Biochemist: The target is the MoaD protein from Pedobacter: MKVEILLFGRLTEILGSTHLLLEGLADTNAVCCHLEEQFPDLKQVKYKVAVDQLIIHGNKRLTDGMTVALMPPFSGG

The starting nanobody, numbered sequentially along its chain, is: QLQLVESGGGLVQAGGSMRLSCAASRNADIIDVGWHRQAPGKQRELVAKIVLGRPSYADSVKGRFTISRDNTKNTVYLQMNSLKVEDTAVYYCAALFHDEAQFYWGQGTQVTVSS

Predicted complex (target, then binder):
């Protein structure tokens, strides 16, 4: 099971990429925990999570081919 | 300001075809674009998307629907073939633009498939 992770703004600097392909993660909490363990500076940034273009507010199970976007606050301009 | 405008919906008989369009109000890099639908009494569901240039589809529409875009017109299309009554829904387009890190939604267009 593979999911595409889209990254924006400061998150691209922290993770070193504009997108990642991750496998074996069952839900969005697992994605966030995995990335925060590998990149501790991510814990210092507020961000929202969207799955397939829908902002989520809790934990969402993931299936193959879903897209997860980590969206920092809009910076304007 | 950025707006998305859907068009192309209407009434069609089962087995027929229909093409929906979603036009963006300005020229911008679209990173993630998709079509969603909401049937009466059901939750909105993703039907098709293009992410980083790669199209993909919900299982219920694979082989029947095709998503595409024309960057010269800032327009995304959903070609729907072999329509079924269960495809009846309001169809919405959504897009994420890189510069704004924000999803935008259209107003929706009704598709009704009669038997």
């Amino acid at each position: 099971m593979k999911v595409e992770i889209l990254l924006f703004g400061r998150l691209t600097e922290i993770l070193g990429s504009t997108h990642l392909l991750l496998e074996g993660l069952a839900d969005t909490n697992a994605v966030c925990c995995h990335l925060e363990e590998q990149f501790p500076d991510l814990k210092q940034v507020k961000y929202k999570v969207a799955v397939d273009q829908l902002i989520i507010h809790g934990n969402k199970r993931l299936t193959d081919g879903m897209t997860v976007a980590l969206m920092p606050p809009f910076s304007g301009g | 300001q950025l707006q998305l405008v859907e068009s192309g919906g209407g009434l069609v008989q089962a087995g027929g075809s229909m093409r929906l369009s979603c036009a963006a109000s300005r020229n911008a890099d679209i990173i993630d674009v998709g079509w969603h639908r909401q049937a009466p009494g059901k939750q909105r569901e993703l039907v098709a998307k293009i992410v980083l240039g790669r199209p993909s589809y919900a299982d219920s529409v694979k082989g029947r629907f095709t998503i595409s875009r024309d960057n010269t017109k800032n327009t995304v299309y959903l070609q729907m073939n072999s329509l079924k009554v269960e495809d009846t829904a309001v169809y919405y387009c959504a897009a994420l633009f890189h510069d704004e890190a924000q999803f935008y939604w259209g107003q929706g267009t009704q598709v009704t498939v009669s038997s």

Structural biologist: Every structure and every effect on binding we discuss is predicted by computation, not measured.

Biochemist: Binder F103, in CDR3, rests against target A50, Q53 and M71. What does F103->E do?

Structural biologist: The variant is far less likely to bind, by the model, so the starting sequence remains the working design. No reliable binding pose emerges. Plausibly, a carboxylate is costly to bury beside the target's nonpolar A50 and M71.

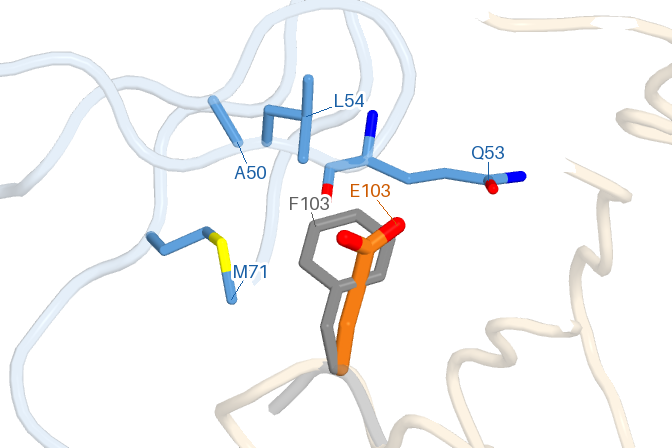
F103->E is laid onto the earlier pose, with the old side chain gray, the new one orange and target A50, Q53, L54 and M71 blue. Here and below, any dashes link polar atoms that lie close in one sampled model; the description keeps to bonds found in a majority of the models.

Biochemist: In CDR1, binder D32 touches target L6 and hydrogen-bonds to Q53. What about D32->M?

Structural biologist: By the model, this is more likely to bind, and it becomes the working design. M32 lies against target L6, D52, Q53 and T67. A backbone hydrogen bond to Q53 shifts from binder V33 to A94, and binder L52 leaves target L6. Methionine probably fits this patch while removing a negative charge near target D52.

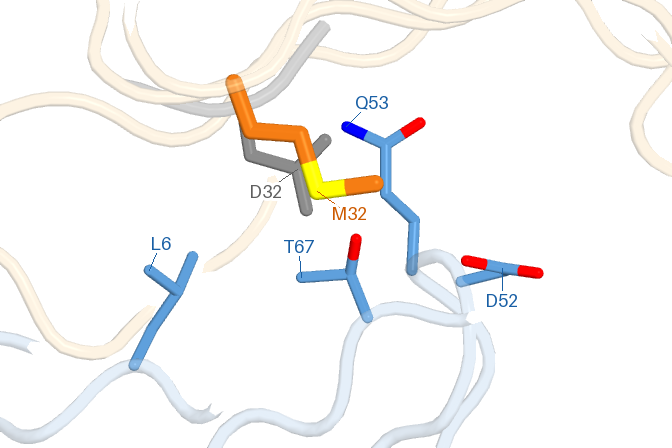
D32->M is shown with target L6, D52, Q53 and T67.

Biochemist: Nearby, the backbone of binder G34 hydrogen-bonds to target Q53. How does G34->A fare?

Structural biologist: It is less likely to bind in the model, so glycine stays. A34 only grazes target Q53, and binder A94 loses its bond to that residue, though binder K49 gains packing against target D52. Even a methyl group may crowd the space Q53 occupies.

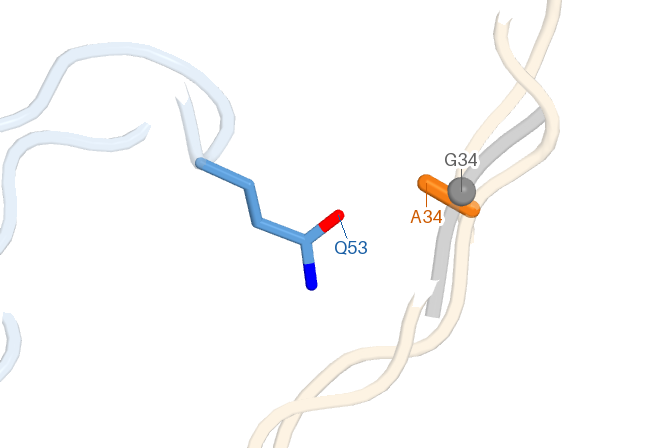
G34->A is shown beside target Q53.

Biochemist: And M32->Y, where the binder's methionine meets target L6, D52, Q53 and T67?

Structural biologist: The model makes binding much less likely, and we keep M32. There is no dependable pose to inspect, but a rigid ring tipped with a hydroxyl may be hard to accommodate here.

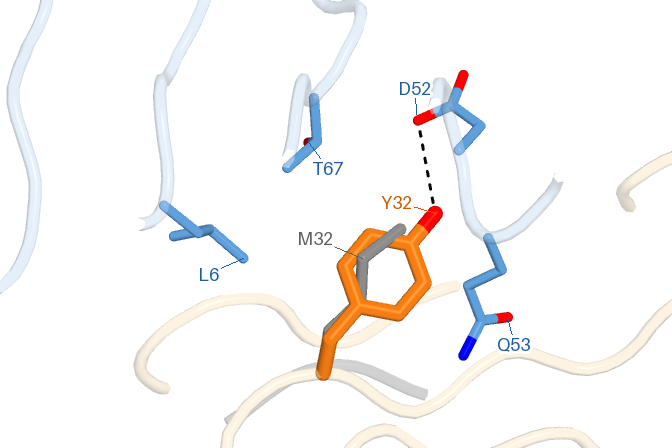
M32->Y appears with target L6, D52, Q53 and T67.

Biochemist: In CDR3, binder L96 touches target F8, while F103 covers target A50, Q53 and M71. What comes of L96->W + F103->Q?

Structural biologist: The pair is more likely to bind, by the model, and both mutations enter the working design. W96 spreads across target L6, F8, A50, Q53, A69 and M71. Q103 contacts target Q53 and hydrogen-bonds to its backbone. Either the broader nonpolar cover or the new bond could help; this variant cannot separate them.

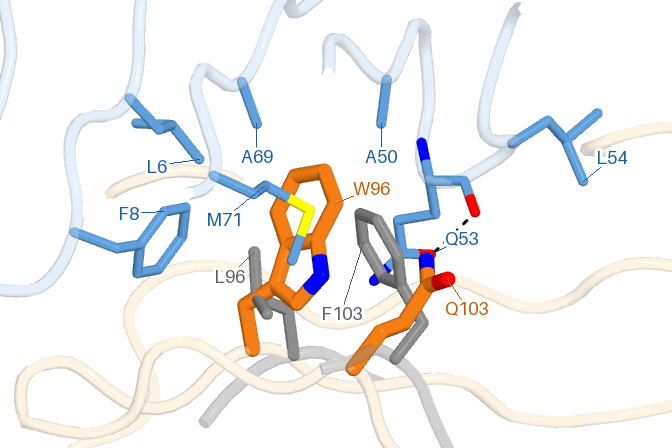
L96->W + F103->Q is shown among target L6, F8, A50, Q53, L54, A69 and M71.

Biochemist: Then take W96->L alone, replacing the binder ring that spans that patch around target F8 and M71.

Structural biologist: The model finds it about as likely to bind, and W96 stays. Leucine reaches only target F8, so the ring's extra contacts seem to add little in this background. That points to F103->Q as the source of the preceding gain.

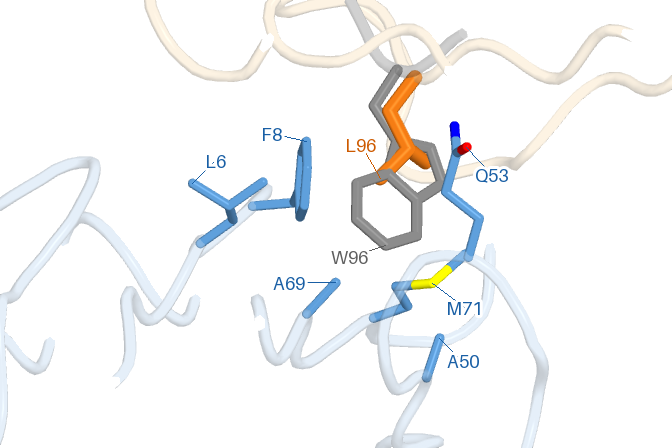
W96->L is shown with target L6, F8, A50, Q53, A69 and M71.

Biochemist: Binder E100, also in CDR3, just brushes target F8. What happens with E100->L?

Structural biologist: The predicted chance of binding hardly moves, so we retain E100. Leucine is just as marginal against target F8, probably too far out for its nonpolar surface to matter.

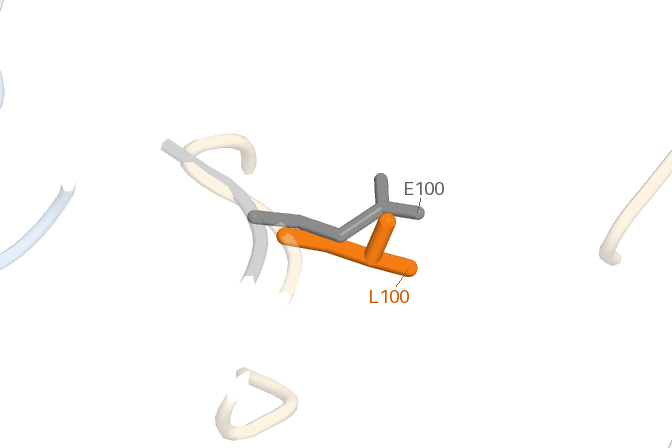
E100->L is shown with no target residue close enough to draw.

Biochemist: What about M32->Q, at the binder's contact with target L6, D52, Q53 and T67?

Structural biologist: That variant is far less likely to bind, by the model, and is dropped. It cannot be placed on the target with confidence. Glutamine has roughly methionine's reach, which suggests that its polar amide is unsuited to this spot.

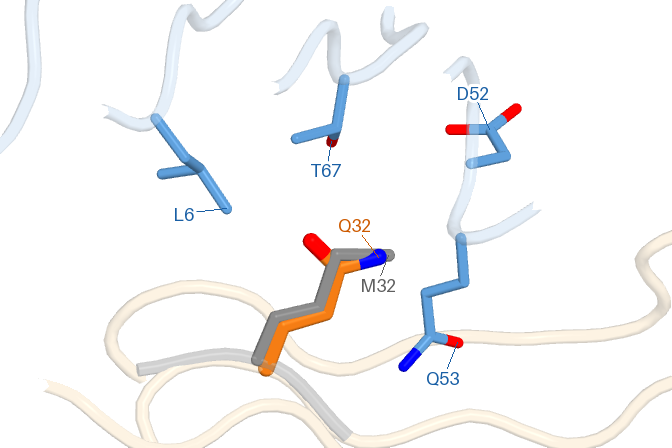
M32->Q is drawn with target L6, D52, Q53 and T67.

Biochemist: Binder I31, in CDR1, leans on target L6 and F8. How does I31->R turn out?

Structural biologist: Binding becomes more likely in the model, and R31 joins the working design. It hydrogen-bonds to the backbone of target L7 and T18. Binder D99 gains a backbone-to-backbone bond with target G9, while binder V51 eases off target T67. Arginine's long reach and hydrogen-bond donors seem to outweigh the lost nonpolar contact.

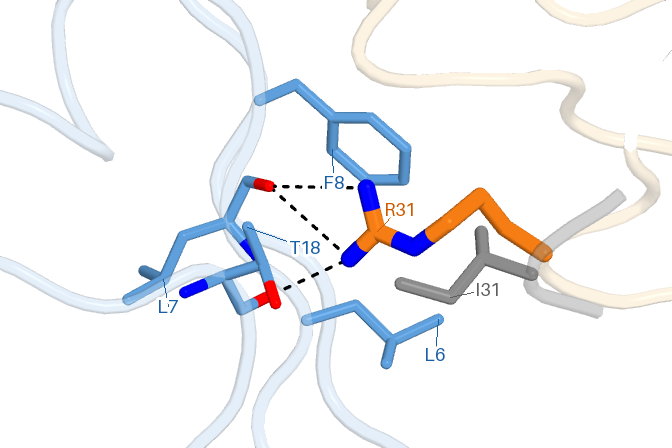
I31->R is shown with target L6, L7, F8 and T18.

Biochemist: Binder V51, in CDR2, now skims target E4, L6 and T67, and binder E100 skims target F8. What does V51->A + E100->D give?

Structural biologist: A variant less likely to bind, by the model, so neither mutation is kept. Both new residues remain peripheral, and the bond between binder D99 and target G9 disappears. The shorter side chains may alter how the loops sit, but neither can be blamed individually.

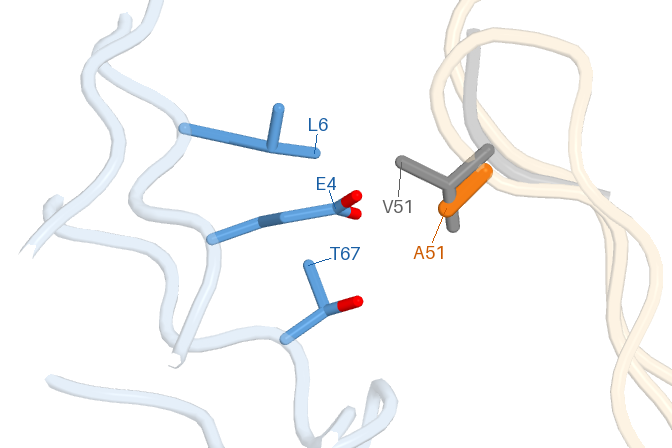
V51->A is shown with target E4, L6 and T67.

Biochemist: Binder W96 still covers target L6, F8, A50, Q53, A69 and M71. What does W96->L do with R31 present?

Structural biologist: This time the model rates it less likely to bind, and tryptophan stays. L96 reaches target F8, Q53 and M71. Binder V51 and L52 gain some packing, but binder D99 and Q103 lose their bonds to the target backbone. The ring may support those neighboring interactions, so its value appears to depend on the surrounding sequence.

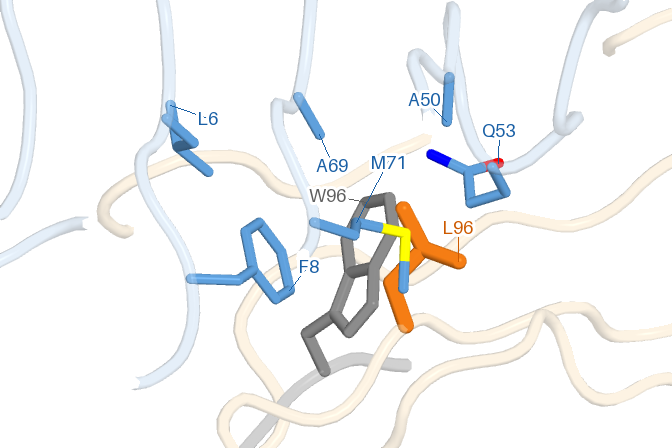
W96->L appears among target L6, F8, A50, Q53, A69 and M71.

Biochemist: Binder Q103 touches target Q53 and hydrogen-bonds to its backbone. What about Q103->I?

Structural biologist: It is more likely to bind, by the model, and the working design takes I103. Isoleucine keeps the contact with target Q53 without the hydrogen bond. The contacts alone don't explain the gain, though a compact nonpolar side chain may be easier to bury than an amide.

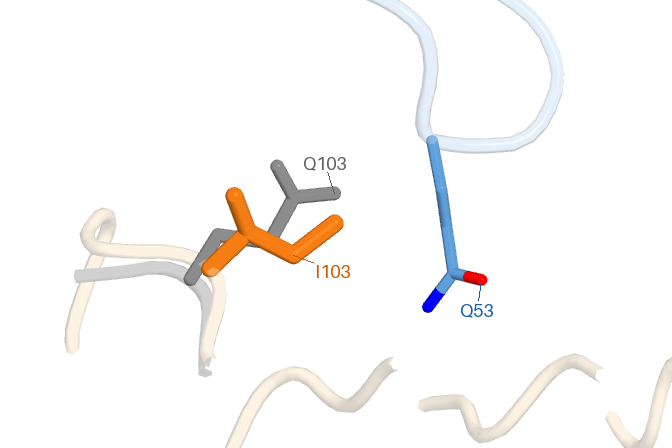
Q103->I is shown beside target Q53.

Biochemist: Suppose binder M32, lying against target L6, D52, Q53 and T67, undergoes M32->F.

Structural biologist: The model says binding is less likely, so methionine remains. F32 meets the same target residues and adds a backbone bond to Q53, but binder G34 loses its own. The stiff ring may nudge CDR1 into a less favorable arrangement.

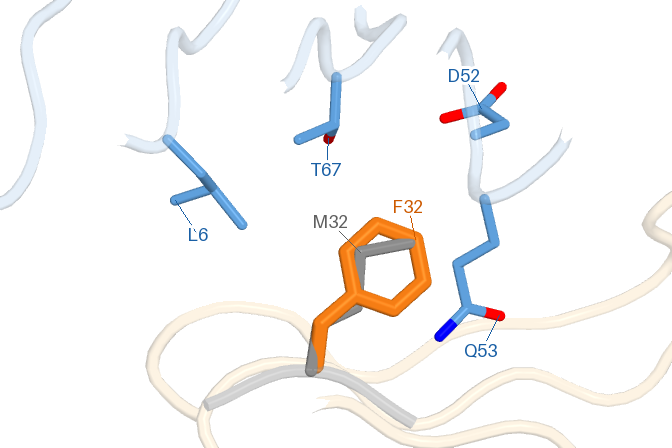
M32->F is shown with target L6, D52, Q53 and T67.

Biochemist: In CDR2, binder K49 forms a salt bridge with target D52 and hydrogen-bonds to T67 and the G65 backbone. Binder V51 only grazes target E4, L6 and T67. What follows from K49->M + V51->L?

Structural biologist: Together they leave the nanobody far less likely to bind, by the model, and both are discarded. No trustworthy pose results. Methionine cannot replace lysine's polar interactions, which is a plausible cause, but crowding by leucine could also contribute.

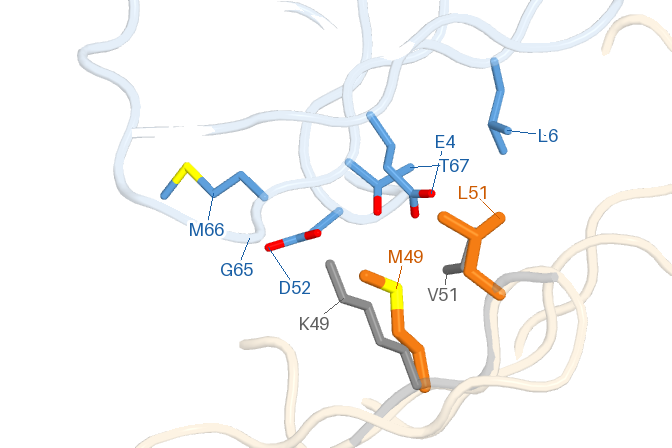
K49->M + V51->L is laid onto the earlier pose, with target E4, L6, D52, G65, M66 and T67.

Biochemist: How about M32->G, removing the binder side chain that meets target L6, D52, Q53 and T67?

Structural biologist: Less likely to bind is the model's verdict, and M32 stays. Glycine scarcely reaches target Q53, and binder W96 loses target A50. Binder R31 picks up target F8 and binder V51 picks up target L6, apparently too little to make up for the vacated space.

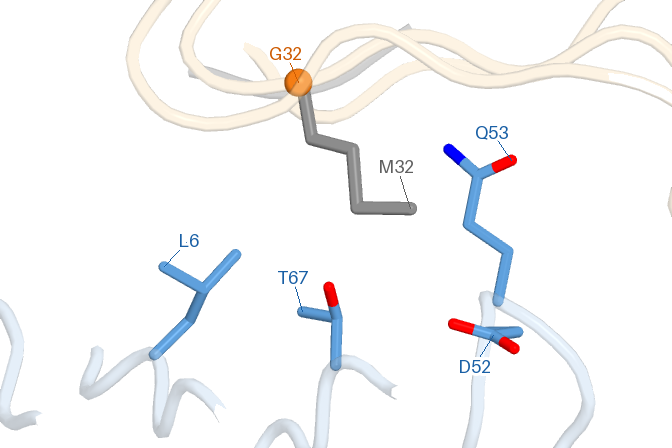
M32->G appears with target L6, D52, Q53 and T67.

Biochemist: And M32->L, at that same binder contact with target L6, D52, Q53 and T67?

Structural biologist: By the model, it is far less likely to bind, so we leave it behind. L32 keeps target L6, Q53 and T67 but misses D52. Binder R31 gains target F8, while binder D99 loses its bond to target G9. Leucine's branching may fit poorly, though these modest changes don't explain so large a drop.

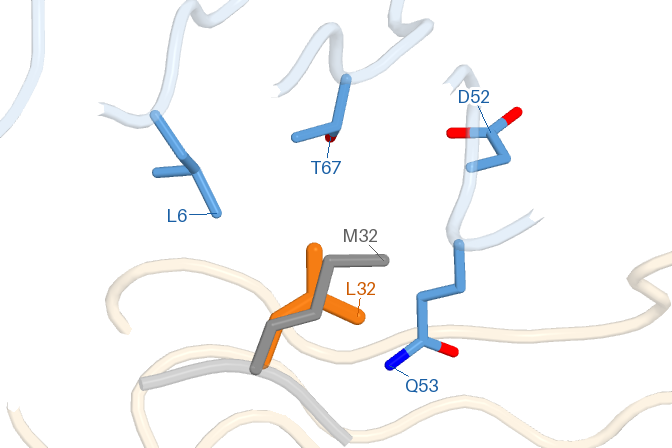
M32->L is drawn with target L6, D52, Q53 and T67.

Biochemist: Binder A95, in CDR3, makes only glancing contact with target Q53. What does A95->Y do?

Structural biologist: It makes binding much less likely in the model, and alanine is retained. Tyrosine hardly touches target Q53 either. Again binder R31 gains target F8 and binder D99 loses its bond to target G9. The direct contacts offer little explanation; the bulky ring might disturb the base of CDR3.

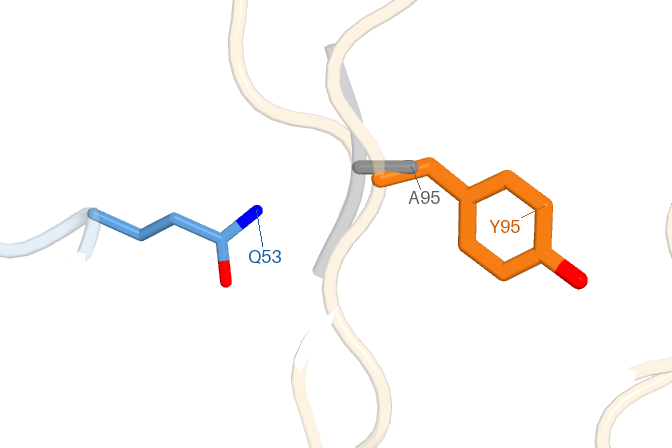
A95->Y is shown beside target Q53.

Biochemist: Consider W96->M + D99->Y. Binder W96 spans the patch around target F8 and M71, and binder D99 has that backbone bond to target G9.

Structural biologist: The variant is about equally likely to bind, by the model, so the working design stands. M96 touches target F8, A69 and M71, while Y99 finds no lasting partner. Binder R31 gains target F8 and binder V51 gains target T67, perhaps offsetting the losses. Neither tryptophan nor the G9 bond appears indispensable.

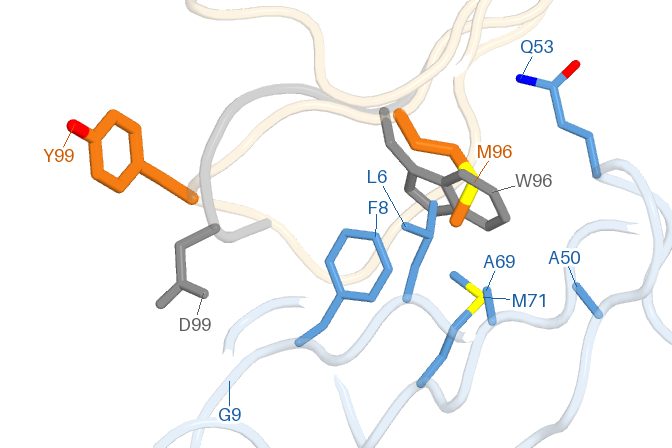
W96->M + D99->Y is shown with target L6, F8, G9, A50, Q53, A69 and M71.

Biochemist: Binder A101, in CDR3, sits against target F8, M71 and P72. What about A101->P?

Structural biologist: The modelled likelihood of binding is essentially unchanged, and A101 stays. Proline touches the same target residues, and binder R31 adds contact with target F8. The loop seems to accept proline's constraint without profiting from it.

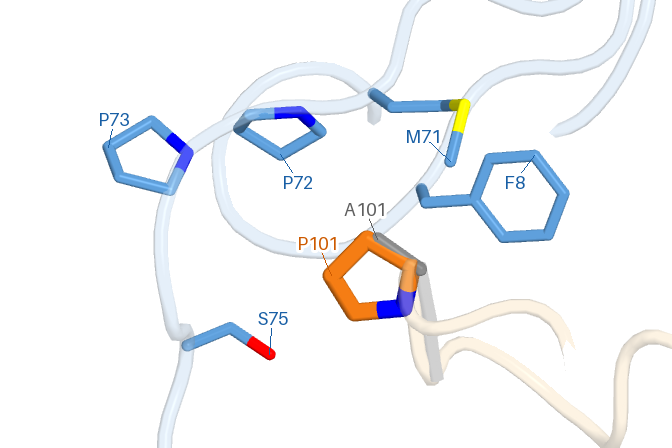
A101->P is shown with target F8, M71, P72, P73 and S75.

Biochemist: Which design comes out best overall?

Structural biologist: The one carrying I31->R + D32->M + L96->W + F103->I. By the model, it is far more likely to bind than the starting nanobody, and its interface is predicted with confidence. Its sequence is: QLQLVESGGGLVQAGGSMRLSCAASRNADIRMVGWHRQAPGKQRELVAKIVLGRPSYADSVKGRFTISRDNTKNTVYLQMNSLKVEDTAVYYCAAWFHDEAQIYWGQGTQVTVSS

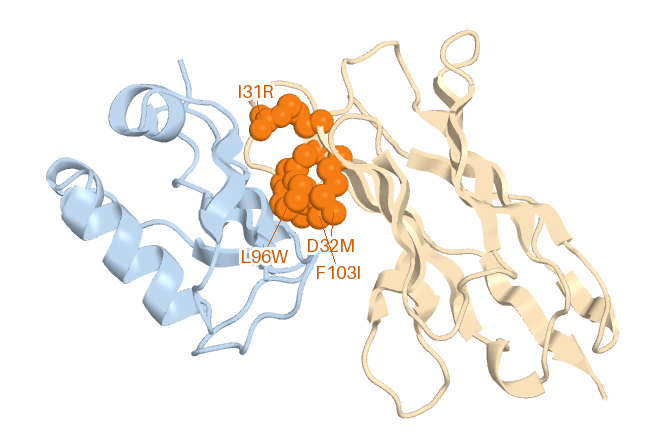
The whole final complex shows the target in pale blue and the binder in pale orange, with side chains that differ from the start as orange spheres.

Biochemist: So what does this target want from a binder?

Structural biologist: The predictions favor a binder that surrounds target Q53 and covers the nonpolar surface around target L6, F8 and M71. Binder H36 and the backbones of G34 and A94 hydrogen-bond to Q53, with M32, W96 and I103 alongside.

On the binder, position 32 favors slender, flexible, nonpolar methionine over every alternative tried. Position 31 favors arginine reaching the target backbone, and 103 favors compact isoleucine. Tryptophan suits 96, although its advantage over leucine appears only once R31 is present. Binder K49 and R54 form predicted salt bridges with target D52 and E4, respectively, though neither is tested alone.

The predictions argue against glutamate at binder position 103, alanine at 34, tyrosine at 95, and the pairs K49->M + V51->L and V51->A + E100->D. Leucine at 100 and proline at 101 are tolerated without gain, whereas near target Q53 the favored side chains need a matching shape as well as suitable chemistry.